User: My target is a Streptomyces protein of the nuclear transport factor 2 family, and I have an 89-residue minibinder for it. What site does the binder occupy?

Target: MAETDAAVREAIECELRLLAPEVRRSPELLGSLLHPQFTEFGYSGRRWNRESIVAELTERPVPVRPVTTTGMQGVRLADDLVHLTFDTDHNGRLAHRSSLWRRTGDGWLLWFHQATPFRRPQE

Starting binder: GKSLEEKAEEIKAQLEAMVEKYGKETKNFSKAEKEKAFDKYLDKLFAQVFKYVSKLAEEMNLSGEQMEKLYNKFDELVEKGLMKKLFGN

Predicted structure:
């Protein structure tokens, strides 16, 4: 397998940082990872922007159980653009997720995120 | 029929009863045993929250925003309730 692109590795690290408790508790840290024009189509179908998602997430208690991420994959679509896909399990609520990270200066900012709910196959 | 608020209160009561039941099942557990049980019981409570909210959303044609509000409320209820029941005494 070819060595993973450094941009892809950096974007994955940023995505995982969004889930870190210290980031989730801080409007400043959370907002610093989001592009000013950030848009999300959330799990519930609600459309979010940087201001509304920061307000919602930092007012919510950090869950006792962390969100589980699996299947993380990334593709560099352009010099300054990485597309990530992964799955999450949040308290039994499952979603396929897509993120677009843009390089801005020396770092990465989340440009777009979308969650698509799915159900675990019945046993 | 019943309002959304009334149905949400019924769900709250059912979840609280489950938390109370788990507290009774673990009354004589050691601290280490309670720590192991916490993860197991929390999984069961979250699964039940998902079932209750999903069913209510179908029955009442709830918006995504209404569903998210209910998930947040009930997730917090069961997390804090179970923590208090197992470790708060």
């Amino acid at each position: 397998m070819a060595e993973t692109d450094a941009a892809v590795r950096e974007a994955i690290e940023c995505e995982l940082r969004l889930l870190a408790p210290e980031v989730r508790r801080s409007p400043e840290l959370l907002g610093s990872l989001l592009h000013p024009q950030f848009t999300e189509f959330g799990y519930s179908g609600r459309r979010w922007n940087r201001e509304s998602i920061v307000a919602e997430l930092t007012e919510r208690p950090v869950p006792v159980r962390p969100v589980t991420t699996t299947g993380m994959q990334g593709v560099r679509l352009a010099d300054d653009l990485v597309h990530l896909t992964f799955d999450t399990d949040h308290n039994g609520r499952l979603a396929h997720r897509s993120s677009l990270w843009r390089r801005t200066g020396d770092g990465w900012l989340l440009w777009f995120h979308q969650a698509t709910p799915f159900r675990r196959p019945q046993e | 029929g019943k309002s959304l608020e009334e149905k949400a209160e019924e769900i709250k009561a059912q979840l609280e009863a489950m938390v109370e039941k788990y507290g009774k099942e673990t009354k004589n557990f050691s601290k280490a045993e309670k720590e192991k049980a916490f993860d197991k019981y929390l999984d069961k409570l979250f699964a039940q929250v998902f079932k209750y909210v999903s069913k209510l959303a179908e029955e009442m044609n709830l918006s995504g925003e209404q569903m998210e509000k209910l998930y947040n409320k009930f997730d917090e209820l069961v997390e804090k309730g179970l923590m208090k029941k197992l470790f708060g005494n």

Expert: Its second and third helices lie against an arginine-rich surface that includes the target's Arg46 and Arg93 on strands, and Ser44, Arg60, Val64, Arg65 and Asn91 in loops. All structures and outcomes here are computed rather than measured, so real binding may differ. Each candidate is compared with the template, the best design so far.

User: The binder's Asp75, on helix 3, hydrogen-bonds to target Asn91 and forms a salt bridge with Arg93. Does Asp75→Leu bind more poorly, as my colleague thinks?

Expert: Yes, it is predicted to, and it has no reliable placement on the target. Leucine can supply neither polar interaction, which probably explains the loss.

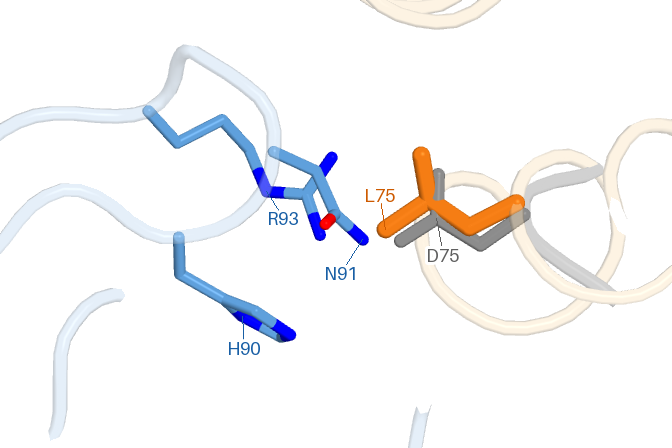
Asp75→Leu is overlaid on the template's pose near His90, Asn91 and Arg93, with the old side chain gray, the new one orange and target residues blue. In every panel, a dashed line is a polar contact in that particular model; some don't hold up in repeat predictions, and the text doesn't count them.

User: How does Phe38→Tyr affect recognition? This helix 2 residue has no consistent target contact.

Expert: Predicted recognition is essentially the same. Tyrosine finds no lasting partner for its added hydroxyl, and the template keeps phenylalanine.

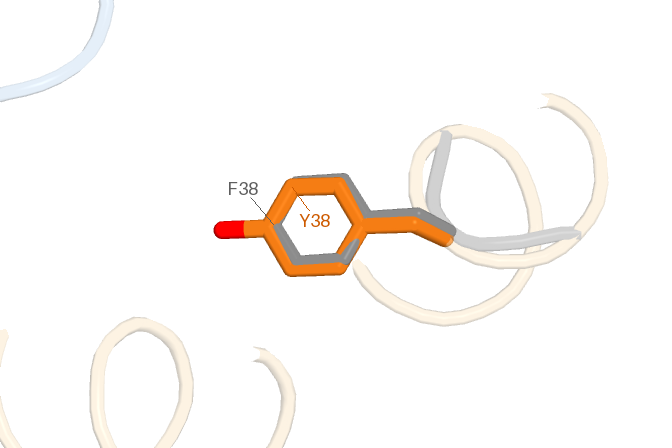
Phe38→Tyr is shown in the candidate's pose, with no target residue close enough to draw.

User: Does Glu58→Leu/Glu79→Arg strengthen or weaken binding? Glu58 on helix 2 has no regular partner, while Glu79 on helix 3 rests against target Val64.

Expert: It is predicted to weaken it, leaving the binding arrangement uncertain. Adding positive charge opposite so many arginines may be unfavorable, but the two changes cannot be judged separately.

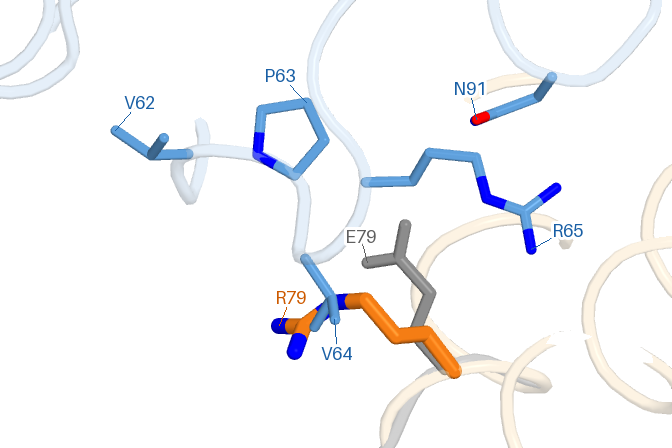
Glu79→Arg is overlaid on the template's pose near target Pro63, Val64 and Arg65.

User: Phe46 on helix 2 lies against target Asn91. My colleague expects poorer binding from Phe46→Trp. Do you agree?

Expert: Yes, modelled binding is poorer, and no convincing complex emerges. The larger indole ring may not fit the available space.

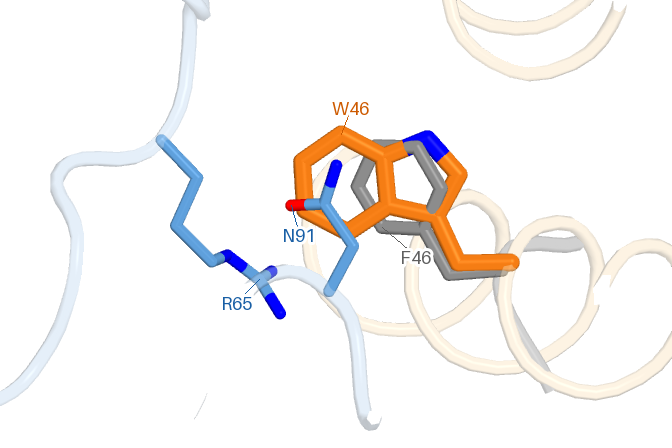
Phe46→Trp is overlaid on the template's pose beside target Arg65 and Asn91.

User: What does Asp43→Glu/Gly64→Gln do to recognition? Asp43 on helix 2 forms a salt bridge with target Arg65, and Gly64 on helix 3 grazes target Ser44.

Expert: Recognition is expected to suffer, and the binder's placement becomes unclear. A longer acid could misalign the bridge, or glutamine could crowd the Ser44 loop; either or both might be responsible.

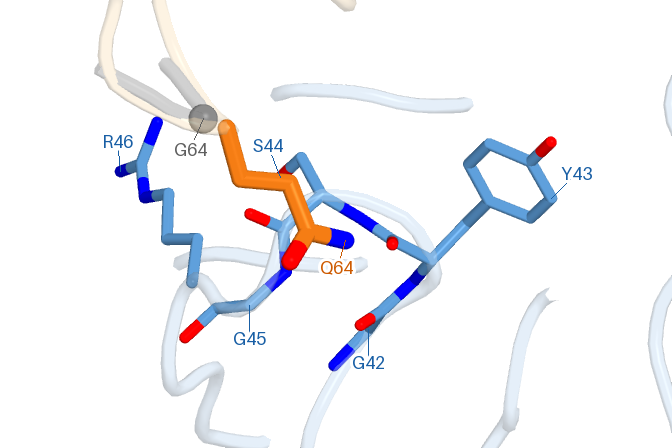
Gly64→Gln is overlaid on the template's pose near target Tyr43, Ser44 and Arg46.

User: Is binding stronger or weaker with Glu58→Asp, at that unpartnered helix 2 position?

Expert: Neither; predicted binding stays about the same. The shorter acid keeps the charge and still makes no persistent contact, so the starting design remains the template.

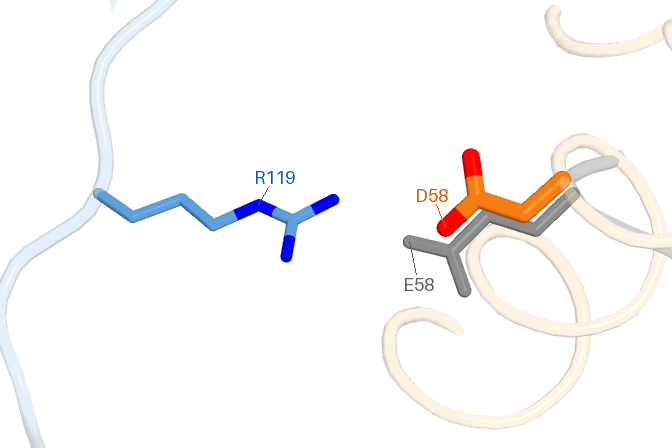
Glu58→Asp is shown with target Arg119.

User: On helix 2, Asp39 makes a salt bridge and a backbone hydrogen bond with target Arg65, while Ser54 has no stable contact. Is Asp39→Phe/Ser54→Glu a poorer binder, as my colleague suspects?

Expert: No, it is predicted to bind far more strongly and becomes the template. Phe39 keeps the backbone bond and lays its ring against target Val64 and Arg65, while Glu54 forms a salt bridge with target Arg119. Both the nonpolar contact and the new charge pair plausibly help, though their shares are unknown.

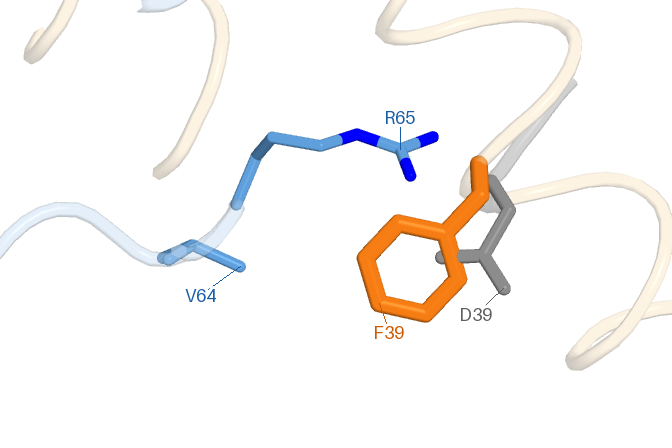
Asp39→Phe is shown with target Val64 and Arg65.

User: In this template, the binder's Glu79 touches target Val64 and hydrogen-bonds to its backbone. How does recognition respond to Glu79→Trp?

Expert: It suffers greatly in the prediction. Tryptophan lies against target Val62 and Pro63, and the binder shifts. Its Phe46 gains a backbone hydrogen bond with target Arg93, but its Phe38 loses a contact with Val64 and its Asp75 loses the bond to Asn91. The bulky ring seems to be accommodated at the expense of better interactions.

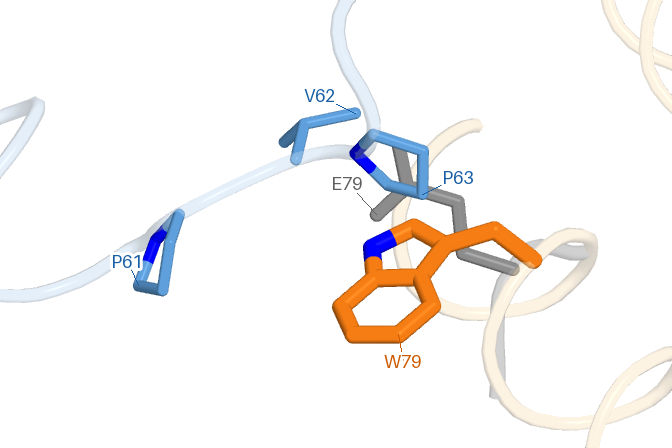
Glu79→Trp is shown in the candidate's pose near target Pro61, Val62 and Pro63.

User: Would Asp75→Tyr, replacing the partner of target Asn91 and Arg93, strengthen or weaken binding?

Expert: It is predicted to weaken it severely, with no dependable docking arrangement. Tyrosine can hydrogen-bond, but a large neutral ring is probably a poor substitute for a compact carboxylate.

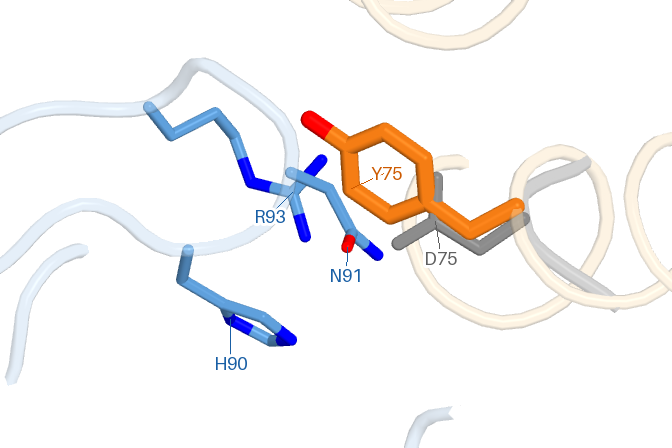
Asp75→Tyr is overlaid on the template's pose near target His90, Asn91 and Arg93.

User: Phe46→Trp/Tyr71→Arg alters the ring beside target Asn91 and a helix 3 ring resting on target Arg93. My colleague thinks it binds less well. Does it?

Expert: Yes, computed binding is far poorer, and the complex is ill defined. Tryptophan at 46 is already unfavorable alone in the starting design. Arg71 might also repel Arg93, but its effect is not isolated.

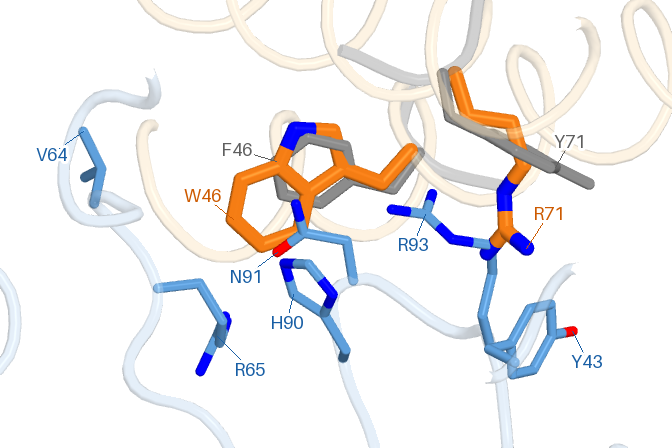
Phe46→Trp/Tyr71→Arg is overlaid on the template's pose near target Tyr43, Asn91 and Arg93.

User: Can you explain the effect on recognition of Asp75→Ala, again opposite target Asn91 and Arg93?

Expert: Predicted recognition falls sharply, and the binder cannot be placed with confidence. Alanine is too small to crowd anything, which points to the missing polar interactions as the cause.

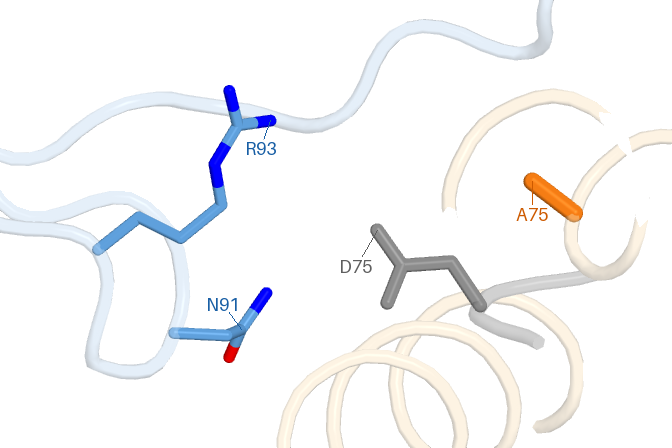
Asp75→Ala is shown with target Asn91 and Arg93.

User: Does Phe46→Leu, replacing the ring against target Asn91, tighten or loosen binding?

Expert: It is expected to loosen it. Leucine still touches Asn91, and binder Phe50 gains contact with target Gly92, but binder Glu65 loses its salt bridge to target Arg46. The flat ring may seat the binder better than a branched chain does.

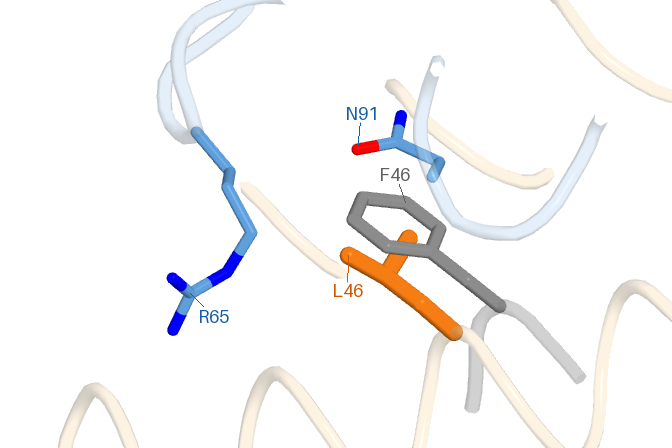
Phe46→Leu is shown with target Arg65 and Asn91.

User: At that same contact with Asn91, is Phe46→Asn weaker than the template, as my colleague believes?

Expert: Yes, according to the prediction. Asparagine touches Asn91 and hydrogen-bonds to it, but binder Asp75 loses its own bond there, and binder Phe38 parts from target Val64. The new bond apparently fails to repay those losses.

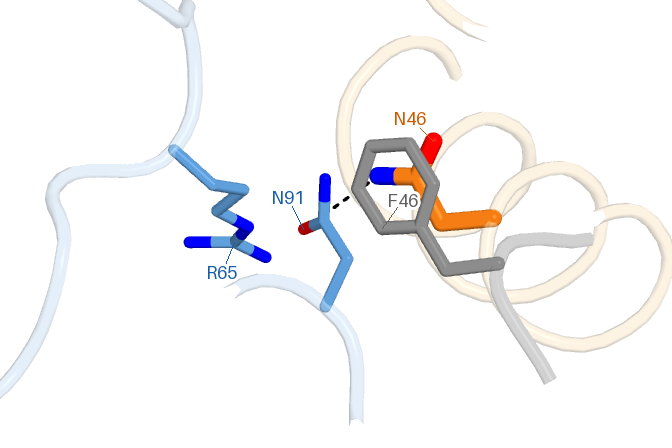
Phe46→Asn is shown with target Arg65 and Asn91.

User: The binder's Phe39 lies against target Val64 and Arg65, with a backbone bond to the latter. What happens to recognition with Phe39→Glu?

Expert: Modelled recognition suffers. Glutamate forms a salt bridge with Arg65 but gives up the ring's contacts and the backbone bond. Binder Glu68 also moves clear of the like-charged target Glu56, without rescuing the candidate. This suggests that nonpolar contact is worth more at 39 than a charge pair.

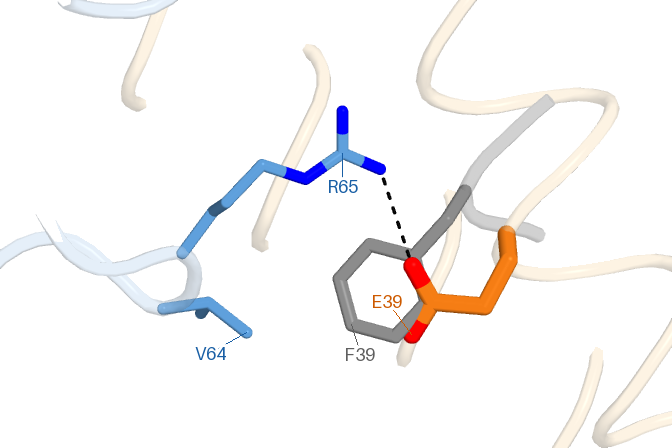
Phe39→Glu is shown with target Val64 and Arg65.

User: Is Asp75→Gln, at the position bonded to target Asn91 and Arg93, predicted to strengthen or weaken binding?

Expert: It is predicted to weaken it greatly. Glutamine hydrogen-bonds to Arg93 and the backbone of Asn91, and binder Glu68 again leaves target Glu56, but the salt bridge is gone. Taken with leucine, tyrosine and alanine, this implies that aspartate's charge matters, perhaps along with its short reach.

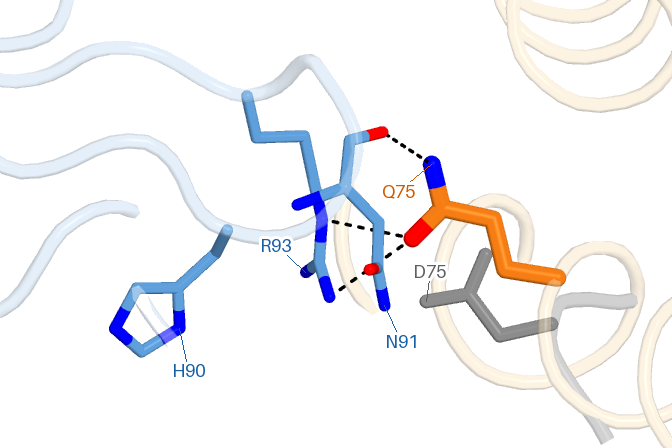
Asp75→Gln is shown with target His90, Asn91 and Arg93.

User: Val49 on helix 2 makes no sustained target contact. My colleague expects Val49→Ile to bind more poorly. What is your view?

Expert: It is predicted to bind more strongly, and it becomes the template. Isoleucine has no regular target partner either. Binder Glu65 now touches target Arg46 without a salt bridge, and binder Glu68 is no longer close to target Glu56. The extra methyl group may adjust helix packing, but the contacts do not clearly explain the gain.

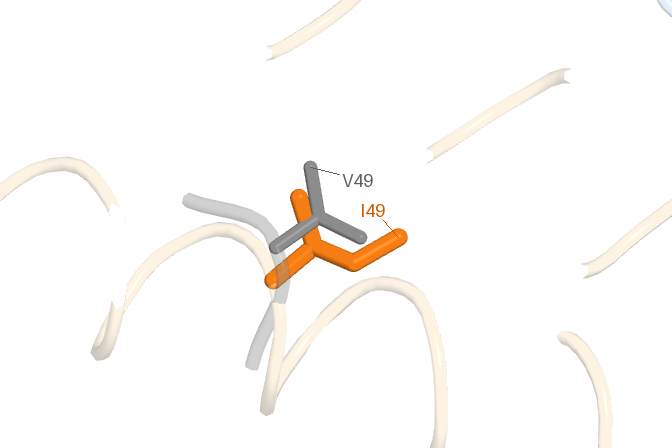
Val49→Ile is shown with no target residue near enough to draw.

User: Asn72 on helix 3 only brushes target Glu56 and Arg60. How does Asn72→Asp affect recognition?

Expert: Computed recognition looks much the same, so the change is not kept. Aspartate forms a salt bridge with Arg60, and binder Glu65 regains its bridge to target Arg46. The nearby negative charge of Glu56 may offset the benefit.

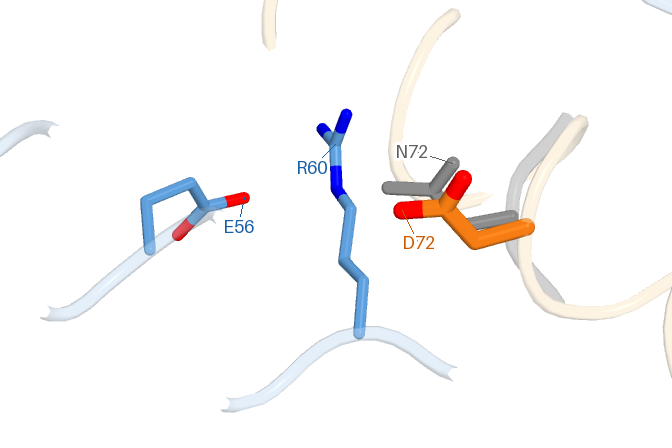
Asn72→Asp is shown with target Glu56 and Arg60.

User: Phe50 on helix 2 rests against target Arg93 and Arg119. Does Phe50→Asn strengthen or weaken binding?

Expert: It is predicted to strengthen it, and the change is carried forward. Asparagine stays against Arg93 and hydrogen-bonds to both that residue and the backbone of target Asn91, while binder Glu65 recovers its salt bridge with target Arg46. A small amide likely suits these polar groups better than a ring does.

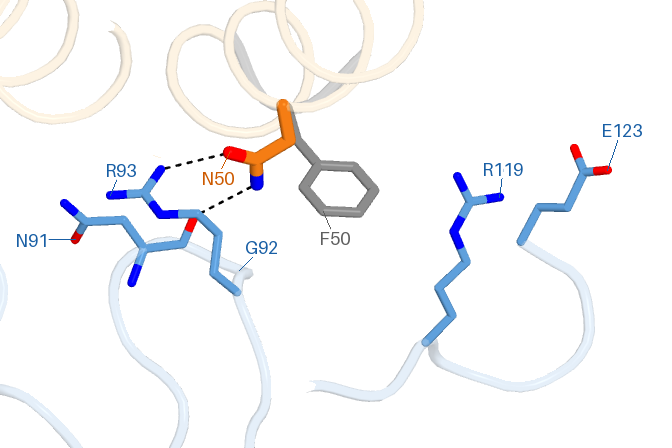
Phe50→Asn is shown with target Asn91, Gly92, Arg93 and Arg119.

User: Which design is best overall?

Expert: The one carrying Asp39→Phe/Val49→Ile/Phe50→Asn/Ser54→Glu. Its predicted binding is far better than the starting design's, and its interface is modelled with confidence.

Final binder: GKSLEEKAEEIKAQLEAMVEKYGKETKNFSKAEKEKAFFKYLDKLFAQINKYVEKLAEEMNLSGEQMEKLYNKFDELVEKGLMKKLFGN

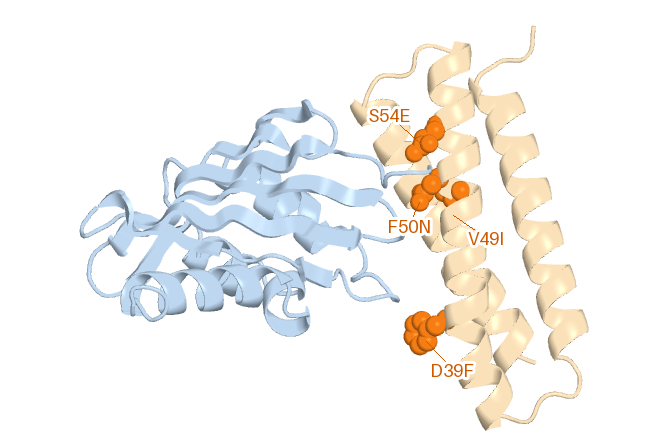
The final complex shows the target in pale blue and the binder in pale orange, with side chains that differ from the start as orange spheres.

User: What does this target want from a binder?

Expert: The predictions favor acids facing its arginines. The clearest case is binder Asp75, which engages target Arg93 and Asn91 and tolerates none of the replacements tried. The binder's Asp43, Glu54 and Glu65 pair with target Arg65, Arg119 and Arg46 respectively, though their individual worth is untested.

Around target Asn91 and Arg93, the favored arrangement is a phenyl ring at binder position 46 and a small hydrogen-bonding amide at 50, alongside Tyr71. Target Val64 is covered by the binder's Phe38, Leu42 and Glu79, with Glu79 also bonding to its backbone. Phenylalanine is preferred to glutamate at 39, and isoleucine to valine at 49, although neither position is among the final design's direct contacts.

The predictions argue against removing the charge at 75, putting tryptophan at 79, or making 46 larger or smaller. They also caution against assuming that every salt bridge helps, since an acid at 72 makes little difference and glutamate at 39 does worse than the ring it replaces.